The binder covers a largely hydrophobic surface of 4-coumarate--CoA ligase from flowering plants (Mesangiospermae), where aromatic side chains from several helices flank an exposed strand. The target sequence may represent just one domain of the enzyme.

Target: MEVVREVYKHGSAHGARAAIRADQKSYSLVQLISSALDVHNILCRKHDGKDSSVNGAKGCGARIGIVAKPSPEFVAGIFGTWLSGGVAVPLALSYPEVELLHVMNDSDISMVLSTKEHHGIMESISTKCSTRYSLLPTVESIPPKIDAQEPLSSVVTSSVSSLMAEIDTLKKIKGDDPALILYTSGTTGKPKGVVHTHEGILSQVQILTEAWGYQSEDQFLHCLPLHHVHGLFNALFAPLYSGSVVEFLPKFSVRGVWQRWRESYPNDGSKNDEAITVFTGVPTVYTRLLQGCVDHQHFLPHS

Starting design, an 80-residue minibinder: MYIARLTVVYEDDDGDTAVHEFSAAHFDEDGRLIATSDEFGVVVITVEDGRLVYRDEDGDVVDVVDRVLQVNMFLAPAPA

All structures here, and all verdicts on binding, come from computation rather than experiment. The binder's last strand pairs with the target's backbone at Thr277, Phe279 and Gly281. Each variant is made from, and compared with, the best design so far, initially the starting design. Replaced residues always belong to the binder.

Met73, in the pairing strand, lies against the target's Trp261 and Tyr286. What does Met73Lys do?

Result: Predicted affinity decreases sharply, and the binder has no reliable modelled placement. Burying a charge among aromatic rings is probably too costly.

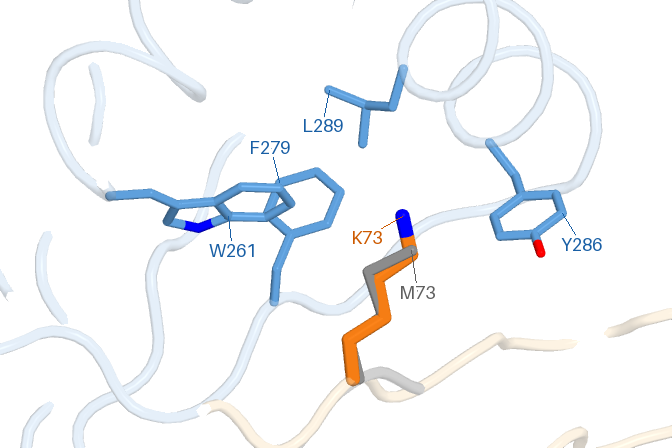
Met73Lys near Trp261, Phe279, Tyr286 and Leu289, with the old side chain gray, the new one orange and the target's residues blue. Dashes in these pictures mark polar contacts in a single prediction; the text follows the consensus of the predictions, so the two can differ.

Ala76 only grazes the target's Tyr265. How does Ala76Gly fare?

Result: The replacement is predicted to be neutral and is not kept. Glycine grazes the same ring, so the methyl group seems dispensable.

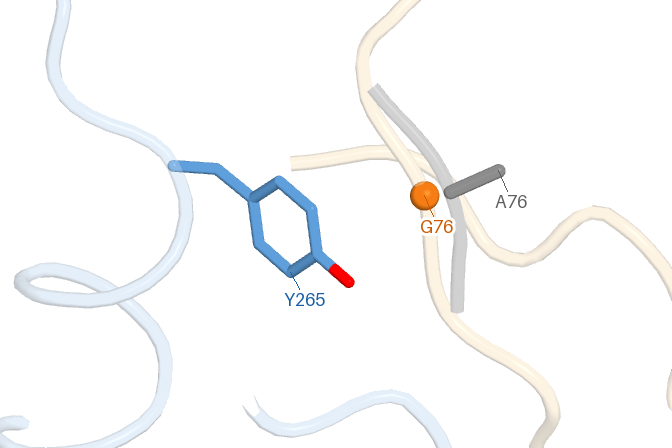
Ala76Gly beside the target's Tyr265.

Tyr2 has no lasting target contact, while Leu69 brushes the target's His230 and Gly281 through Pro283. What follows from Tyr2Gln with Leu69Ile?

Result: Computed binding stays about level, and neither is kept. Ile69 settles against His230, while Gln2 makes no lasting contact.

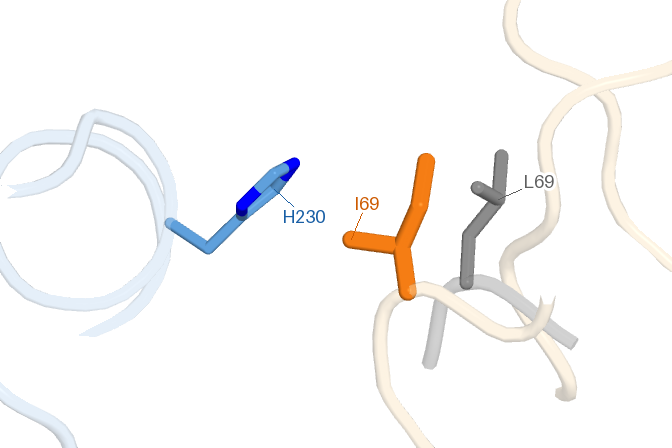
Leu69Ile beside the target's His230.

What about Leu69Val alone, at the same lightly touching position?

Result: The calculation shows no preference, so leucine stays. Valine also meets His230, a contact that apparently adds little.

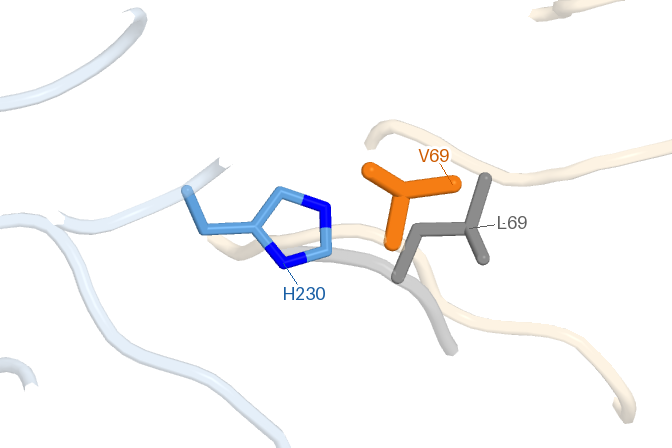
Leu69Val beside the target's His230.

Glu29, in a loop, skims the target's Gln297. Does removing its charge with Glu29Gln matter?

Result: Predicted affinity is essentially unchanged. Gln29 makes the same faint contact and is not adopted.

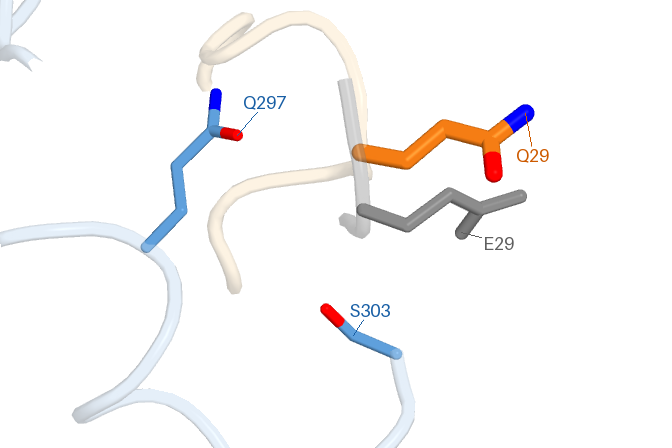
Glu29Gln near the target's Gln297 and Ser303.

And if Glu29Thr puts a shorter side chain near Gln297?

Result: This too is predicted to be neutral and is set aside. A backbone hydrogen bond to Gln297 appears, but at the exposed rim it may merely replace one to water.

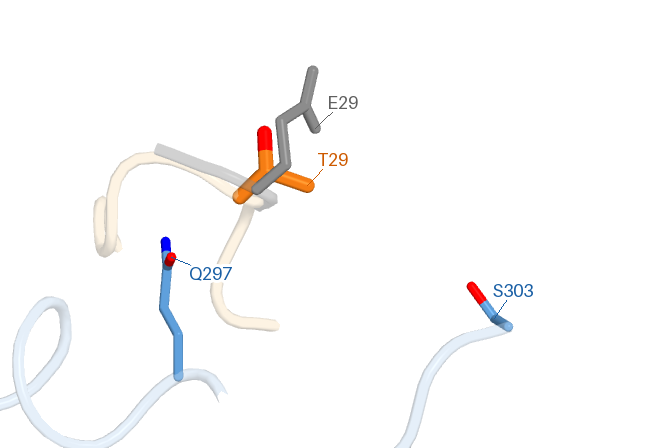
Glu29Thr near the target's Gln297 and Ser303.

Leu75 rests on the target's Trp261, Tyr265 and Thr277, and its backbone bonds to the last two. What happens with Leu75Val?

Result: Computed binding goes down, leaving the binder's position uncertain. Valine may be too short to fill the space beside the rings.

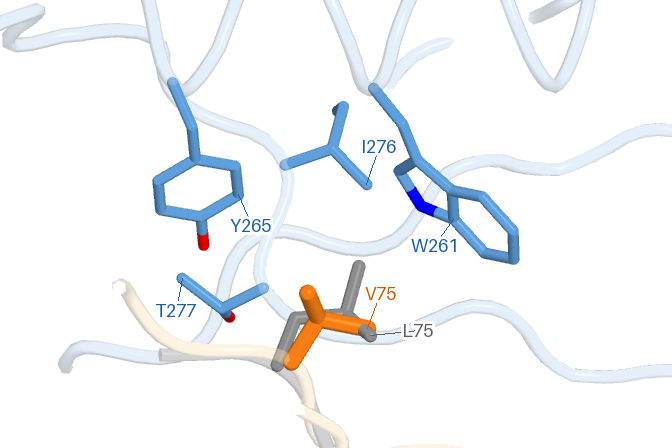
Leu75Val among the target's Trp261, Tyr265, Ile276 and Thr277.

Back at Met73, against the target's Trp261 and Tyr286, how does Met73Leu compare?

Result: The modelled interface holds steady, so methionine remains. Leucine keeps both contacts and adds Phe279, suggesting that the pocket accepts another nonpolar residue of similar size.

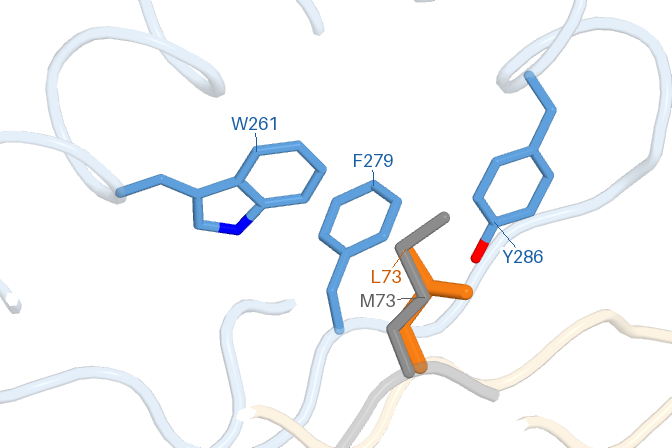
Met73Leu among the target's Trp261, Phe279 and Tyr286.

Gln70 hydrogen-bonds to the target's Asn234 and Thr280. What is the effect of Gln70Met?

Result: Predicted affinity increases, and this variant becomes the best design so far. Methionine gives up those bonds and nestles against Trp212, His230 and Asn234. Covering the rings is probably worth more here than the polar contacts.

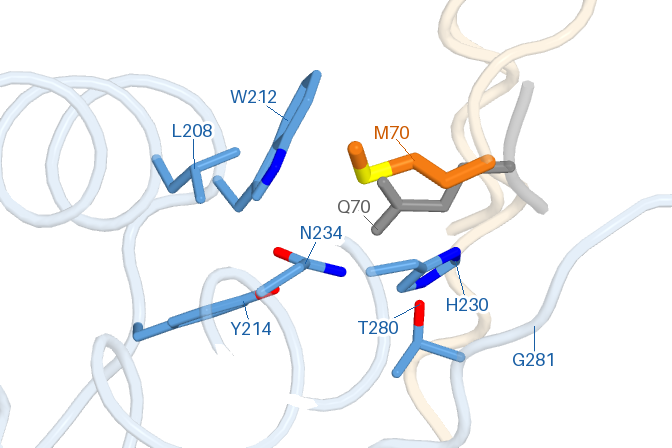
Gln70Met near the target's Trp212, His230, Asn234 and Thr280.

Met73 meets the target's Trp261 and Tyr286, while its neighbor Phe74 covers Tyr214 and Val278. How do Met73Ile and Phe74Leu fare together?

Result: The modelled interface deteriorates. Ile73 no longer reaches Trp261, and Leu74 loses both contacts, only skimming Thr277. Binder Val19 also leaves Trp212, and Asn72 loses its bond to Thr280. Reduced packing is a likely cause, though either replacement could be responsible.

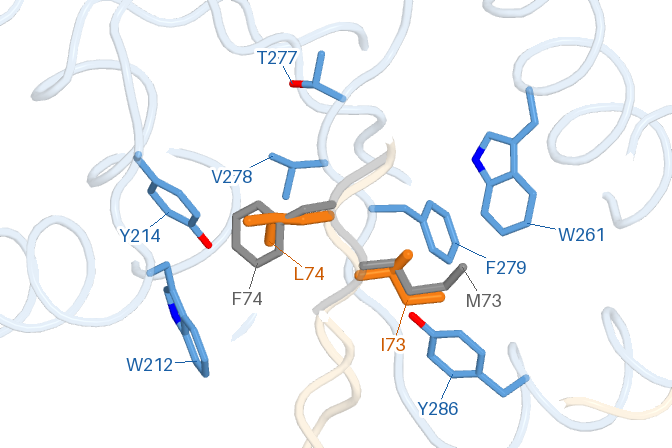
Met73Ile and Phe74Leu near the target's Tyr214, Trp261, Val278 and Tyr286.

Gly50 sits in a loop without persistent target contact. What does Gly50Lys bring?

Result: The variant is disfavored by the calculation. Lysine finds no partner, and the contacts do not explain the decline. The loop may need glycine's backbone freedom.

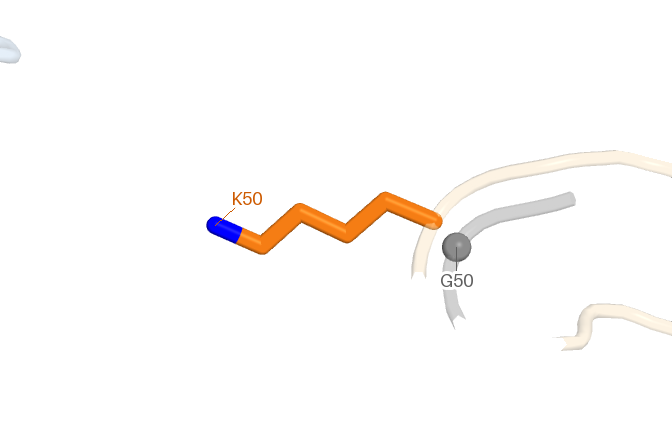
Gly50Lys, with no target residue close enough to draw.

Arg5 donates a hydrogen bond to the backbone of the target's Trp212. What comes of Arg5Lys, which keeps the charge?

Result: It is predicted to be deleterious. Lysine loses the bond and hardly meets Trp212, so arginine's reach and geometry seem to matter beyond its charge.

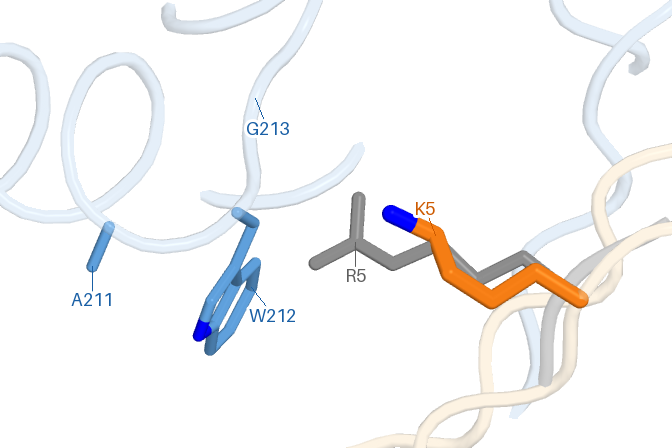
Arg5Lys beside the target's Ala211, Trp212 and Gly213.

Glu29 skims the target's Gln297, and Gly50 makes no lasting contact. What if Glu29Arg and Gly50Tyr come together?

Result: Computed binding goes down, although Tyr50 reaches Thr284 and Arg29 brushes Ser303. Losing glycine could again be the cost, but the two effects cannot be separated.

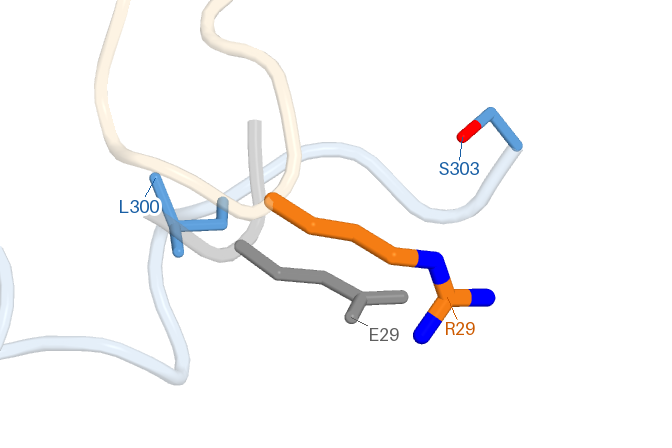
Glu29Arg near the target's Leu300 and Ser303.

How does Met73Phe fare where methionine touches the target's Trp261 and Tyr286?

Result: The calculation favors it, and Phe73 joins Met70 in the best design so far. The ring lies against Trp261 and Phe279, preserving the backbone pairing with Phe279. Binder Val47 now meets Tyr286, while Val71 loses its hydrogen bond to that residue. An aromatic ring probably fills this pocket better than methionine or leucine.

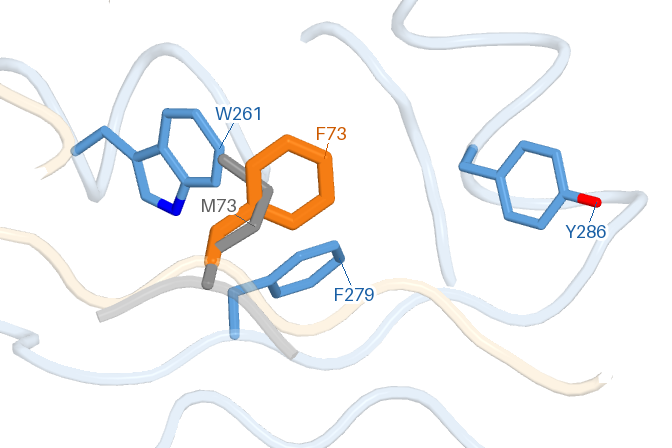
Met73Phe among the target's Trp261, Phe279 and Tyr286.

Phe27, on the binder's second strand, leans on the target's Trp258 and Leu290. What does Phe27Lys do?

Result: Predicted affinity decreases, and the binder shifts position. Lys27 touches Leu290 and Cys293 and pairs its backbone with Phe299, but leaves Trp258. Binder Val47 also loses Tyr286 and Thr287. This hydrophobic patch seems better served by a ring than a charge.

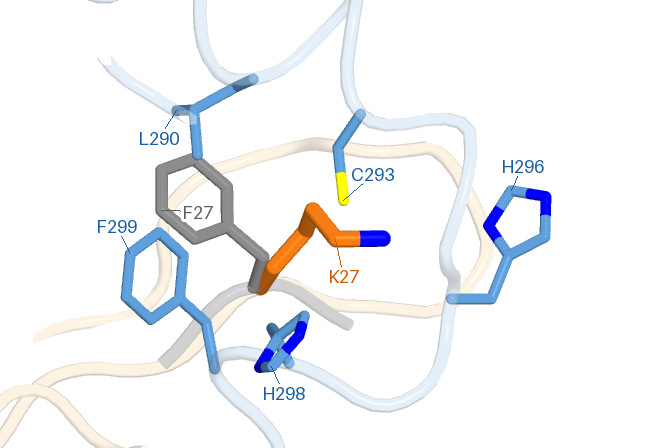
Phe27Lys near the target's Leu290, Cys293 and Phe299, with the old binder superimposed on the new pose.

Val47 sits against the target's Tyr286, Thr287 and Leu290. What changes with Val47Thr, similar in shape but polar?

Result: Computed binding hardly moves, and valine stays. Threonine retains only Tyr286, suggesting that the other contacts contribute little.

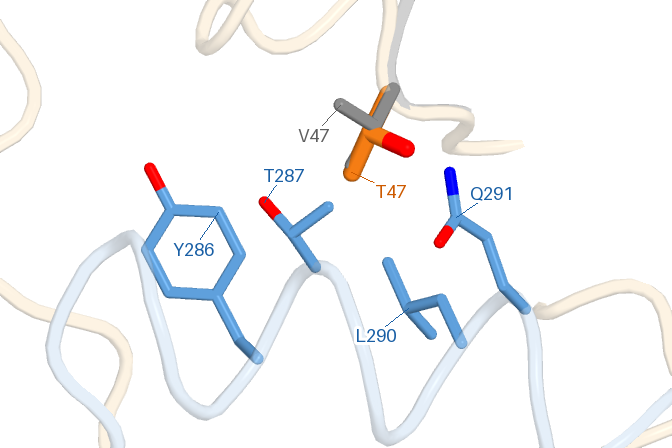
Val47Thr near the target's Tyr286, Thr287 and Leu290.

Val71 touches the target's Tyr286 and pairs with Gly281, while Asn72 hydrogen-bonds to Thr280. What happens when Val71Leu and Asn72Gln lengthen both?

Result: The modelled interface improves, and both are carried forward. Leu71 keeps valine's contacts. Gln72 lies against Trp212 and bonds to Tyr214, Asn234 and Thr280, while binder Met70 leaves His230 and gains Val282. Glutamine's reach is a plausible explanation, but neither replacement is tested alone.

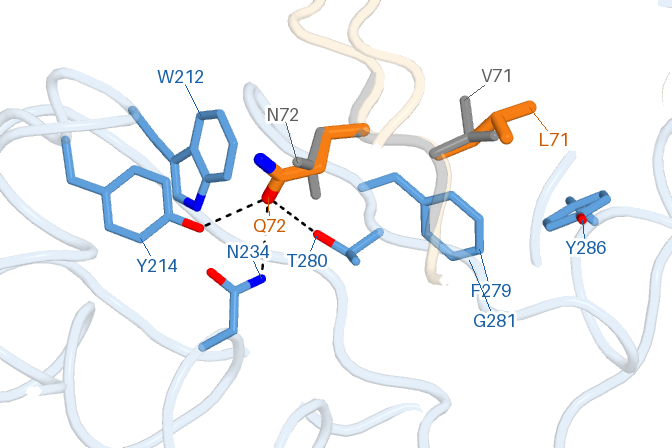
Val71Leu and Asn72Gln near the target's Trp212, Tyr214, Asn234, Thr280 and Tyr286.

The overall best design combines Gln70Met, Val71Leu, Asn72Gln and Met73Phe. The calculation favors it over the start by a large margin and models its interface with confidence.

Final design: MYIARLTVVYEDDDGDTAVHEFSAAHFDEDGRLIATSDEFGVVVITVEDGRLVYRDEDGDVVDVVDRVLMLQFFLAPAPA

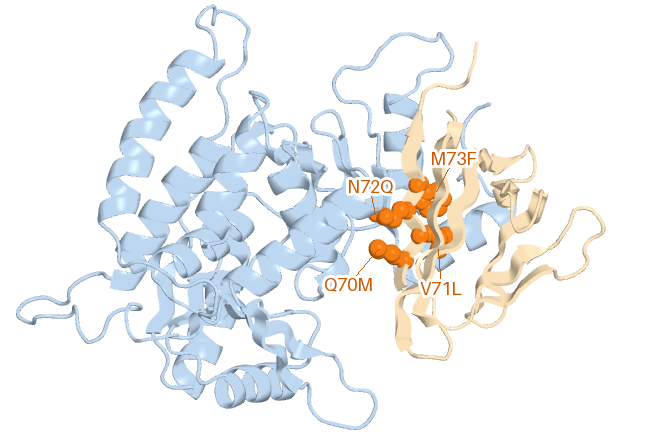
The final complex, with the target pale blue, the binder pale orange and the side chains that differ from the start as orange spheres.

For this target, the predictions favor a binder strand, positions 70 to 75, that pairs with the exposed target backbone and carries side chains matched to each face. On one face, Phe73 fills the pocket formed by the target's Trp261, Phe279 and Leu289, with Leu75 reaching Trp261 and Tyr265, and Leu71 resting on Tyr286. On the other, nonpolar Met70 covers the target's Trp212 and Phe74 covers Tyr214 and Val278, while Gln72 supplies hydrogen bonds between them. The support for Leu71, Gln72 and Phe74 comes only from paired replacements.

Beyond that strand, the predictions favor arginine at binder position 5 for the backbone of the target's Trp212, phenylalanine at 27 for Trp258 and Leu290, and glycine at 50. They argue against lysine at any of these three or at 73, and against shortening Leu75. Positions 2, 29, 47, 69 and 76 accept the mild replacements tried, with no predicted gain.